Interviewer: The target is a Trm112 family protein from Wenzhouxiangella sp. XN201, and the binder is a 69-residue minibinder.
Target sequence: MPDPLLDILVCPVSHEPLRPLEKRRLKALNQRIDSGDVQYVDHSDVTETARDALITRDDKVIYLVFDGIPVLLPDRGIGTTQFTDPL
Starting binder sequence: SDEREELYRIFRELARRAVRRYGPDYGDPDELIDRLAELAMDVFEEEPDPALGVTRAFTLLIQILAARQ

Backbone model:
């Protein structure tokens, strides 16, 4: 269910505006999560795939959304620079 | 005001989702949900930038509930 507040959220670290990660890129992210190839910014492994995600407007950081809850914790960002083959 | 009441309902729904996913197995969940929504409103109202305020309220709710795991 769309949530009107999700449109105005910002990154908890950089304050960059967040936008939904498009479906094709989310599918690619989930495939890499399933392969064990994705880490949060604190270098821990991402182990759960998500049906939604948000990305900063500058494409630098992704935050997963579980059950309509964006996990906007500084140490639970997913840096896009870890991907040598961009999403 | 109607705008404040609508924002409270939104924070309450987010609190409900967060308690369902992360919350304790004990106690009255409705009481916890209400208290978290009130806290989120307090955090939002202290921040002059509405977008940052919403984000900080969301972050606080998750931090509180995730620390109980």
């Amino acid at each position: 269910m769309p949530d009107p507040l999700l449109d105005i959220l910002v990154c908890p670290v950089s304050h960059e505006p967040l936008r939904p990660l498009e479906k094709r890129r989310l599918k690619a992210l989930n495939q890499r999560i399933d392969s064990g190839d994705v880490q949060y910014v604190d270098h821990s492994d991402v182990t759960e795939t998500a049906r939604d995600a948000l990305i900063t407007r500058d494409d630098k950081v992704i935050y997963l959304v579980f059950d309509g809850i964006p996990v906007l914790l500084p140490d639970r960002g997913i840096g896009t620079t870890q991907f040598t083959d961009p999403l | 005001s109607d705008e404040r009441e609508e924002l409270y309902r939104i924070f309450r729904e987010l609190a409900r989702r967060a308690v369902r996913r992360y919350g304790p197995d004990y106690g009255d969940p409705d009481e916890l949900i209400d208290r978290l929504a009130e806290l989120a409103m307090d955090v939002f109202e202290e921040e002059p930038d509405p977008a940052l305020g919403v984000t900080r309220a969301f972050t606080l709710l998750i931090q509180i509930l995730a620390a109980r795991q």
The structures here are computed models, and the verdicts on binding come from scoring those models' interfaces, not from measurements. The first variant is I10W, in the binder's helix 1. What does the larger aromatic do?

Designer: It is predicted to be tolerated, with no real difference from the start, so the starting design stays the best design so far. The binder's Ile10 rests against the target's Leu5, and Trp10 does the same. The extra bulk perhaps finds little new surface to cover.

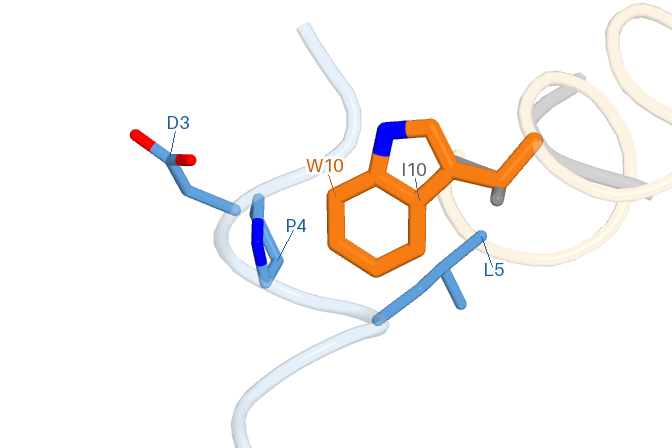
I10W, with the old side chain in gray, the new one in orange and the target's Asp3, Pro4 and Leu5 in blue. Here and below, any dashes link polar atoms that lie close in one sampled model; the text counts only contacts that most of the models share.

Interviewer: Next is A18V, further along helix 1. Does a slightly larger nonpolar side chain matter there?

Designer: Yes, it is strongly favored by the calculation, and this variant becomes the best design so far. Ala18 only grazes the target's Ile69, whereas Val18 makes firm contact with it. A likely reason is that the small alanine leaves nonpolar surface uncovered. Nearby, the binder's Arg17 and Arg21 also gain contacts in the model, so Val18 may not account for the whole gain.

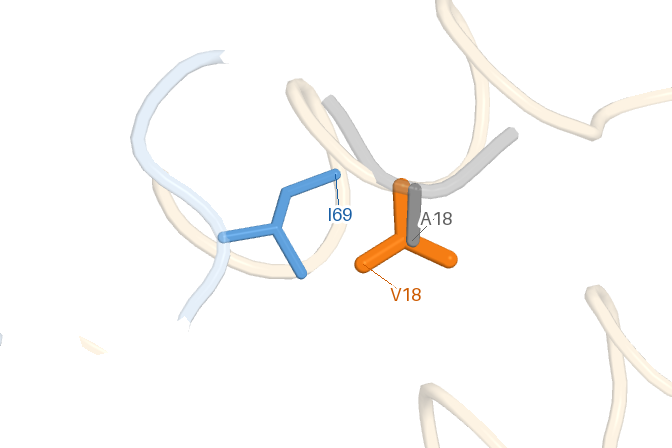
A18V beside the target's Ile69.

Interviewer: With Val18 in place, L7M is tried near the start of helix 1. What changes?

Designer: Nothing of note: the variant scores level with the best design so far, which is kept. Neither Leu7 nor Met7 holds a steady contact with the target. One nonpolar side chain replaces another away from the main interface, which probably explains the flat result.

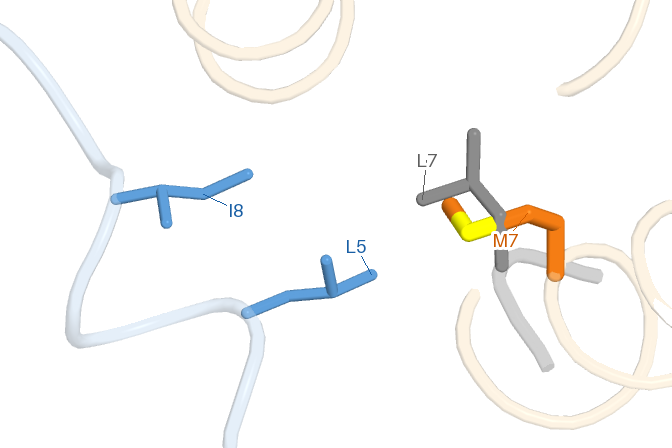
L7M, shown with the target's Leu5 and Ile8.

Interviewer: R21W, also in helix 1, swaps a charged side chain for a large aromatic one. How does it fare?

Designer: It is predicted to be severely damaging, and the change is dropped. Arg21 forms salt bridges with the target's Glu48 and Asp67 and lies against Phe66, Asp67 and Ile69. With Trp21, the model no longer places the binder with confidence, so there are no new contacts to interpret. The loss of positive charge facing two acidic residues is a plausible cause.

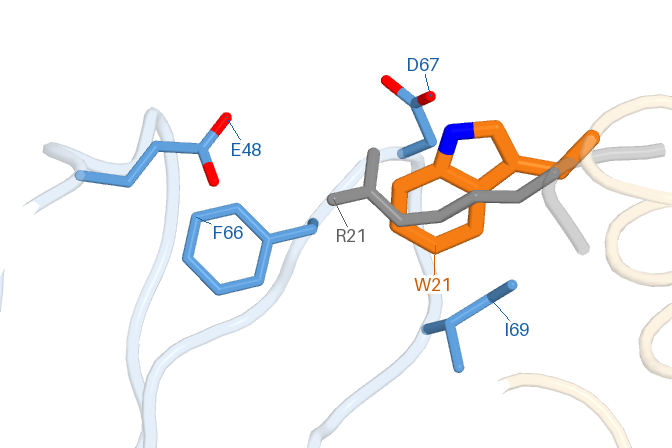
R21W, with the target's Glu48, Phe66, Asp67 and Ile69.

Interviewer: And R17M, the neighboring arginine in helix 1?

Designer: The variant is far inferior by the score, so Arg17 stays. Arg17 makes a salt bridge with the target's Asp3, hydrogen-bonds to the backbone of Gly68, and touches Leu5, Gly68 and Ile69. Met17 still reaches Gly68 and Ile69 but has neither the charge nor the hydrogen bond. Nonpolar contact alone seems not to make up for those polar interactions.

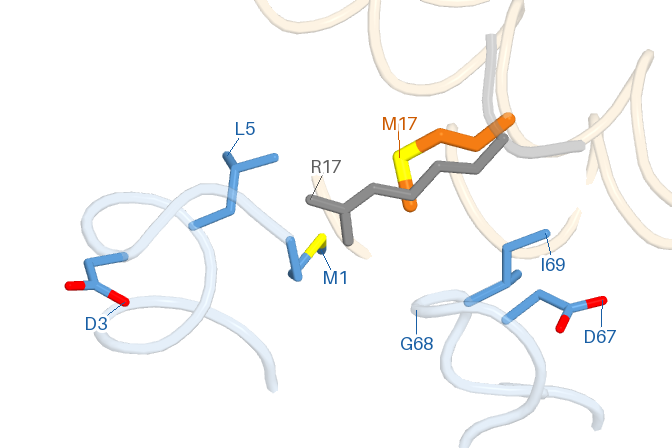
R17M among the target's Met1, Asp3, Leu5, Asp67, Gly68 and Ile69.

Interviewer: Moving to helix 3, I62L keeps the side chain nonpolar and about the same size. Does its shape count?

Designer: It is predicted to bind more tightly, a plain gain, and Leu62 is carried forward. Ile62 touches the target's Ile69, Val71 and Leu73; Leu62 gives up Ile69 and takes on Leu72, keeping the other two. The binder's Arg17 and Gln63 each lose a contact as well. The different branching may suit this nonpolar patch, but the contacts alone don't settle why it scores better.

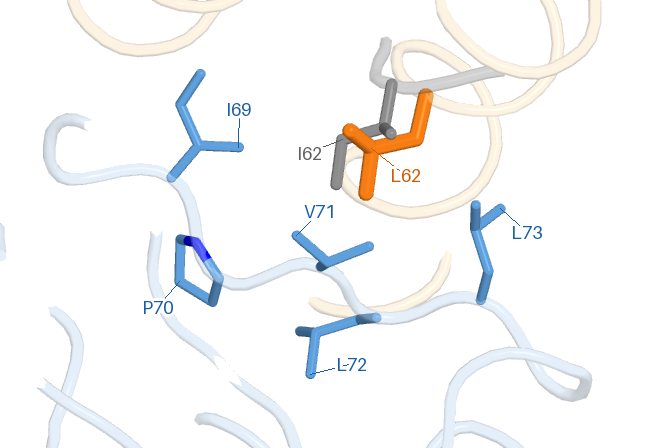
I62L facing the target's Ile69, Pro70, Val71, Leu72 and Leu73.

Interviewer: T59L is in helix 3 too. Can a nonpolar side chain replace the threonine?

Designer: No, the calculation strongly disfavors it, and the best design so far is unchanged. Thr59 hydrogen-bonds through its side chain to the backbone of the target's Leu72. Leucine cannot make that bond, and the model loses confidence in where the binder sits. The missing hydrogen bond is the likeliest reason.

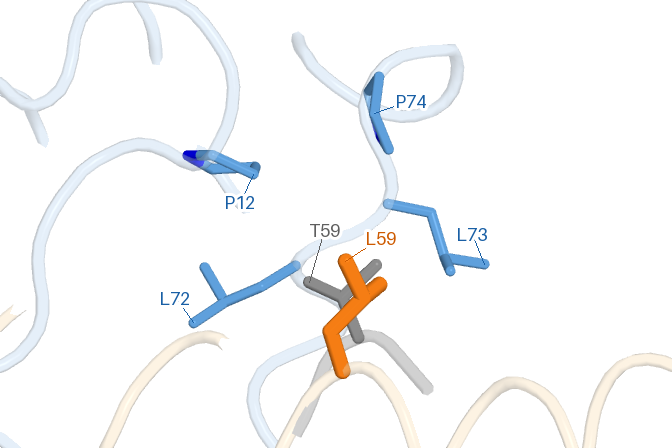
T59L, with the target's Pro12, Leu72, Leu73 and Pro74.

Interviewer: Back at position 21, R21K keeps the positive charge. Is that enough?

Designer: Not fully. The variant is predicted to bind more weakly, though the loss is smaller than with R21W. Lys21 keeps the salt bridge with the target's Asp67 and still touches Asp67 and Ile69, but it loses the salt bridge with Glu48 and the contact with Phe66. Arginine's larger charged group probably serves this site better, so it remains.

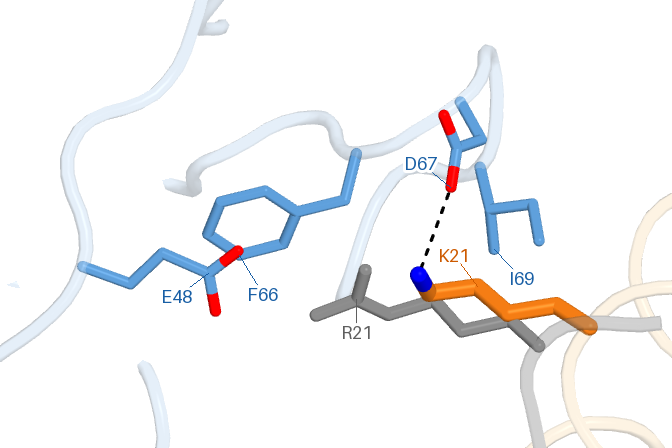
R21K near the target's Glu48, Phe66, Asp67 and Ile69.

Interviewer: What about R21Y, which is aromatic but has a polar hydroxyl?

Designer: A large predicted loss, so Arg21 stays again. Tyr21 still lies against the target's Phe66, Asp67 and Ile69, yet both salt bridges are gone. Contact is largely kept while charge is not, which suggests that charge is what the site misses. Some neighboring contacts shift too, with both gains and losses.

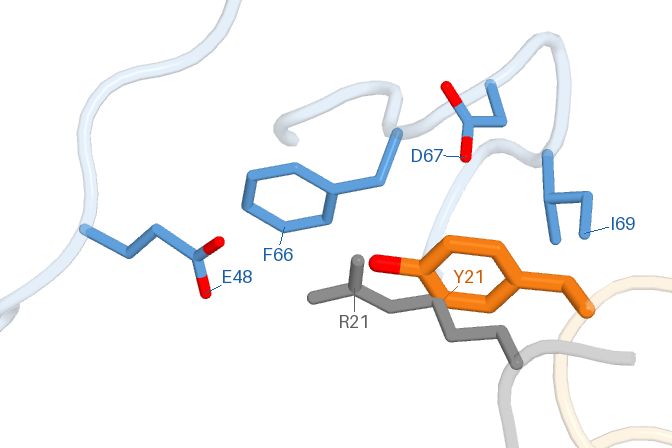
R21Y, with the target's Glu48, Phe66, Asp67 and Ile69.

Interviewer: T59W returns to helix 3 with a much larger side chain. Does it find something to hold?

Designer: It does, but the variant is still far inferior by the score and is set aside. Trp59 touches the target's Leu73 and Pro74, while Thr59's hydrogen bond to the backbone of Leu72 disappears. The new nonpolar contact apparently doesn't repay that loss, and the bulk itself may be a problem.

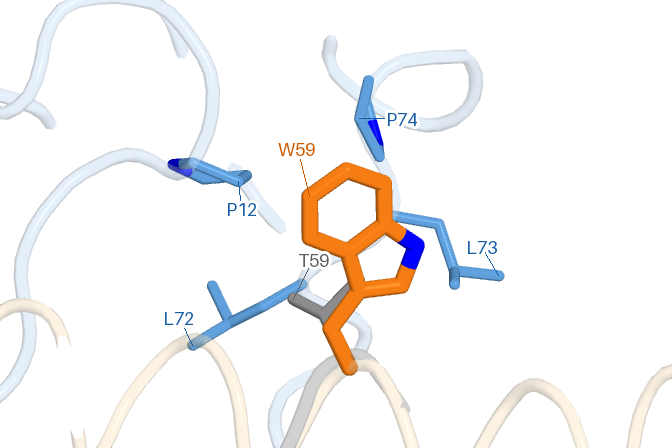
T59W beside the target's Pro12, Leu72, Leu73 and Pro74.

Interviewer: L14M, in helix 1, trades one nonpolar side chain for a longer, unbranched one. Is there any effect?

Designer: Yes, it is predicted to be advantageous, and with this plain gain Met14 joins the best design so far. Leu14 makes only slight contact with the target's Ile69 and Pro70, while Met14 settles firmly against both. Its extra length may help it reach them. The binder's Phe58 loses its contact with Leu5, evidently at no net cost.

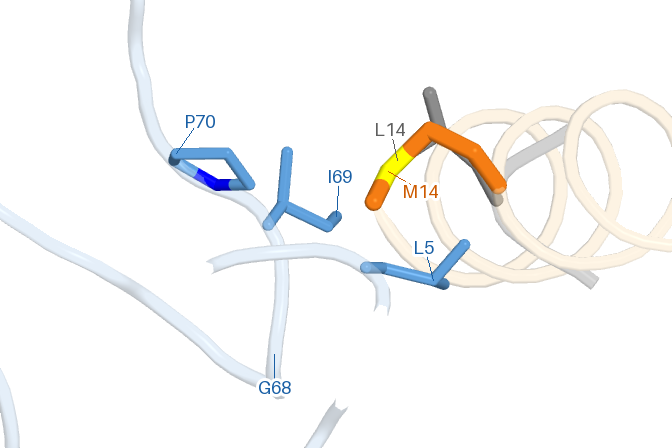
L14M, with the target's Leu5, Gly68, Ile69 and Pro70.

Interviewer: That Phe58, in helix 3, is changed next: F58L. Does the ring matter?

Designer: Little, it seems. The variant is neither favored nor disfavored, and Phe58 is kept. Phe58 touches the target's Leu9, Pro70 and Leu72; Leu58 keeps the last two but not Leu9. Arg17 also loses its salt bridge with Asp3, while Met14 and Arg21 each gain a contact. A nonpolar side chain of either kind appears to serve here.

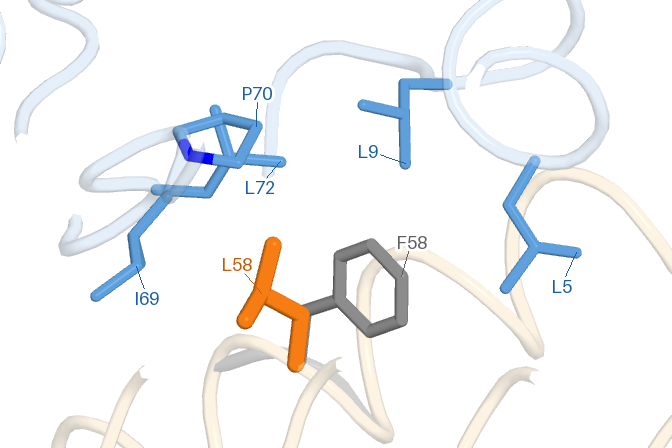
F58L among the target's Leu5, Leu9, Ile69, Pro70 and Leu72.

Interviewer: A51Q puts a longer, polar side chain at the start of helix 3. Does the added reach help?

Designer: The score barely registers it, so Ala51 remains. Ala51 only brushes the target's Ile8 and Val10, and Gln51 makes fuller contact with both. Meanwhile Arg17's salt bridge with Asp3 is lost. Those effects might offset each other, or a polar side chain may simply gain little from nonpolar neighbors.

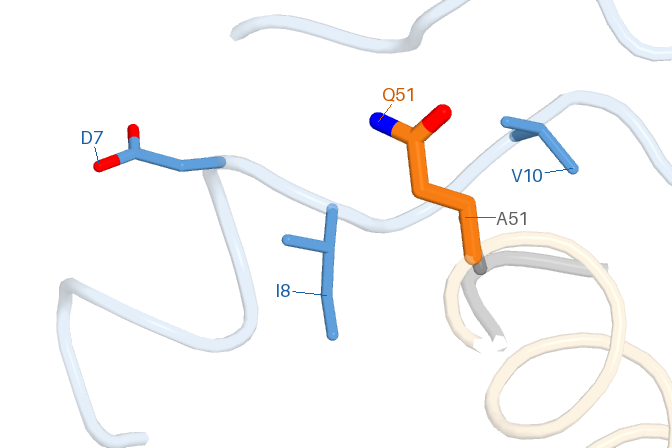
A51Q, with the target's Asp7, Ile8 and Val10.

Interviewer: R21L makes position 21 purely nonpolar. What does the calculation say?

Designer: It is predicted to be severely damaging, and the best design so far stands. Arg21's salt bridges with the target's Glu48 and Asp67 cannot form with leucine, and the model finds no placement it trusts. As with the other uncharged replacements here, lost charge is the simplest explanation.

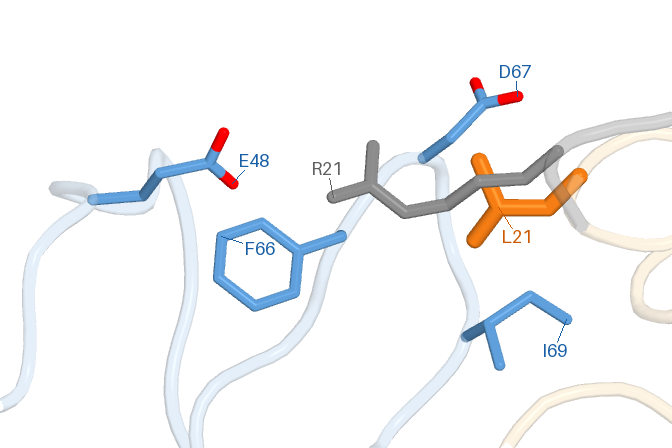
R21L facing the target's Glu48, Phe66, Asp67 and Ile69.

Interviewer: R17H offers a smaller side chain that can still hydrogen-bond. Can it stand in for arginine?

Designer: No, a large predicted loss follows, and Arg17 is retained. His17 touches only the target's Ile69; the salt bridge with Asp3 and the hydrogen bond to Gly68's backbone are both absent. Met14 also loses its contacts with Ile69 and Pro70. Histidine is shorter and usually not fully charged, which may be why it falls short.

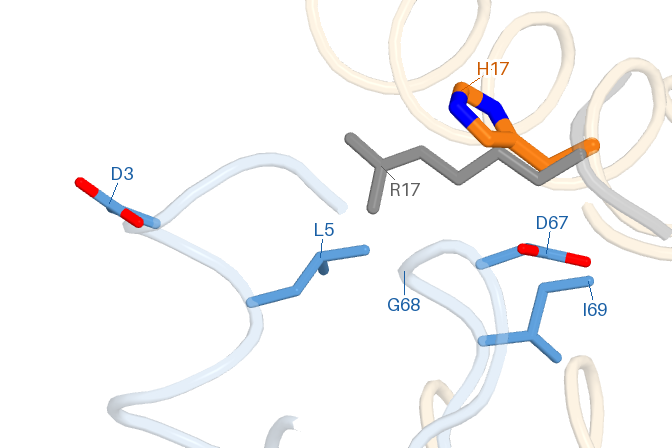
R17H, with the target's Asp3, Leu5, Asp67, Gly68 and Ile69.

Interviewer: T55Q, in helix 3, stays polar but grows. Is there room?

Designer: Probably not: the variant is strongly disfavored by the calculation and goes no further. Thr55 hydrogen-bonds to the backbone of the target's Val10 and touches Val10 and Pro12. With Gln55 the binder's predicted position becomes unreliable. Since glutamine can also hydrogen-bond, its greater size is the likelier culprit, though no contacts remain to confirm it.

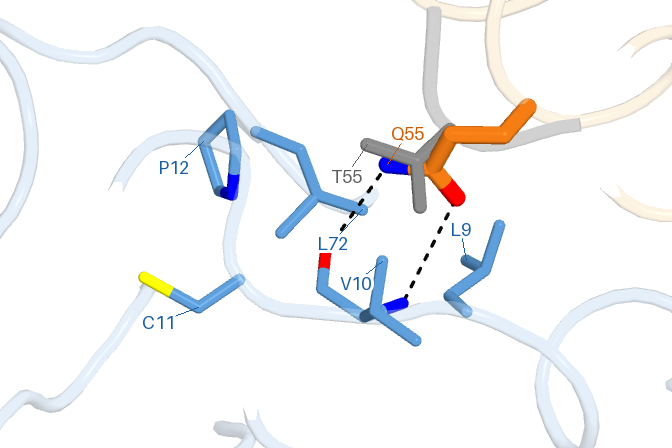
T55Q near the target's Leu9, Val10, Cys11, Pro12 and Leu72.

Interviewer: V18D puts a negative charge where Val18 now sits. How does that go?

Designer: It is far inferior by the score, and Val18 is kept. Val18 rests against the target's Ile69, and with Asp18 the model has no dependable pose. A charged side chain is a poor match for a nonpolar neighbor, which probably explains the loss.

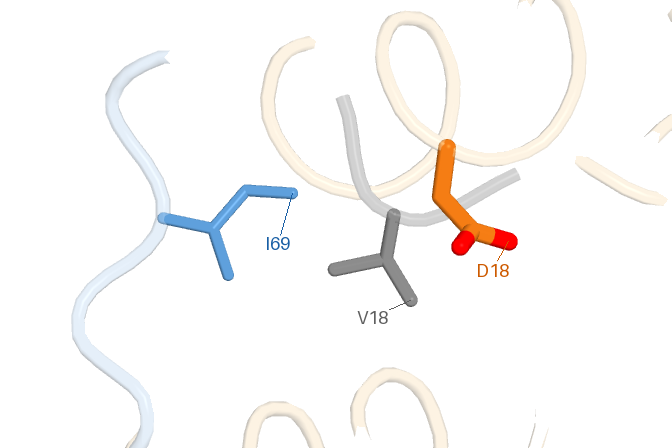
V18D laid onto the earlier design's pose, with the target's Ile69.

Interviewer: And F58M, another nonpolar replacement for the phenylalanine in helix 3?

Designer: It is predicted to be tolerated, level with the best design so far, which is left as it is. Met58 makes only light contact with the target's Ile69, Pro70 and Leu72, and Leu9 is no longer touched. Arg17 loses its salt bridge with Asp3 again. As with F58L, the score hardly responds.

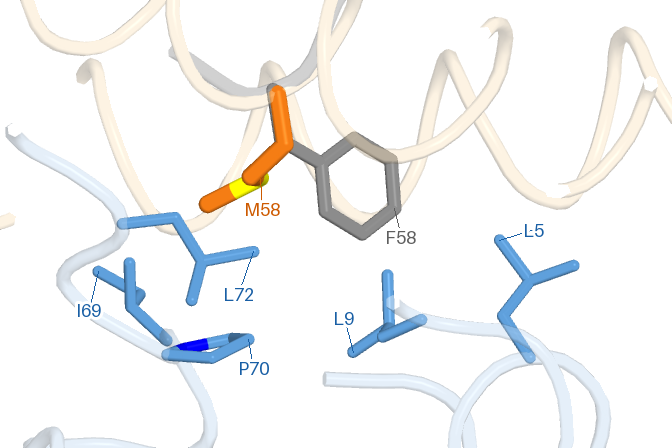
F58M, with the target's Leu5, Leu9, Ile69, Pro70 and Leu72.

Interviewer: So which design finishes on top?

Designer: The one carrying A18V + I62L + L14M, predicted to bind far more tightly than the start.
Final binder sequence: SDEREELYRIFREMARRVVRRYGPDYGDPDELIDRLAELAMDVFEEEPDPALGVTRAFTLLLQILAARQ

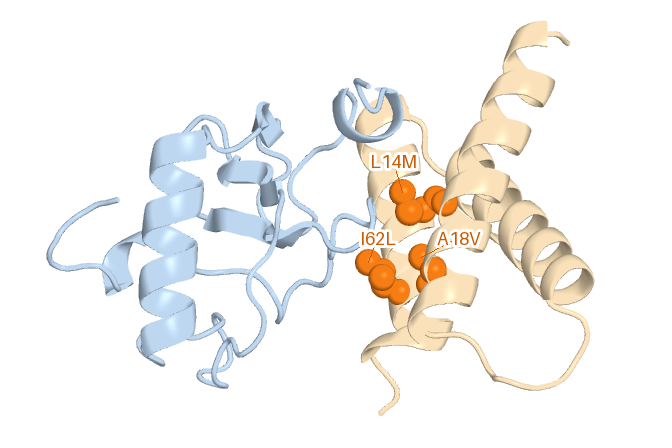
The whole final complex, with the target in pale blue, the binder in pale orange and the side chains that differ from the start as orange spheres.

Interviewer: What, then, does this target want from a binder?

Designer: The predictions favor a nonpolar face edged by a few exact polar contacts. Position 21 wants arginine: lysine is a weaker substitute, and tryptophan, tyrosine and leucine all fare far worse opposite Glu48 and Asp67. Position 17 also favors arginine over methionine or histidine. Its hydrogen bond to Gly68's backbone may matter more than its salt bridge with Asp3, because that salt bridge vanishes in several variants that score level.

In helix 3, Thr59 and Thr55 each hydrogen-bond to the target's backbone. Leucine and tryptophan fail at 59 and glutamine fails at 55, so small, hydrogen-bonding threonine looks worth keeping at both.

Around Ile69 to Leu73, the target favors well-fitted nonpolar side chains: valine at 18, methionine at 14 and leucine at 62. Aspartate at 18 is to be avoided. Positions 10 and 58 accept the nonpolar swaps tried, and 7 and 51 also show little sensitivity, so they offer freedom more than gain. Extra contact by itself is a poor guide, as T59W and A51Q show.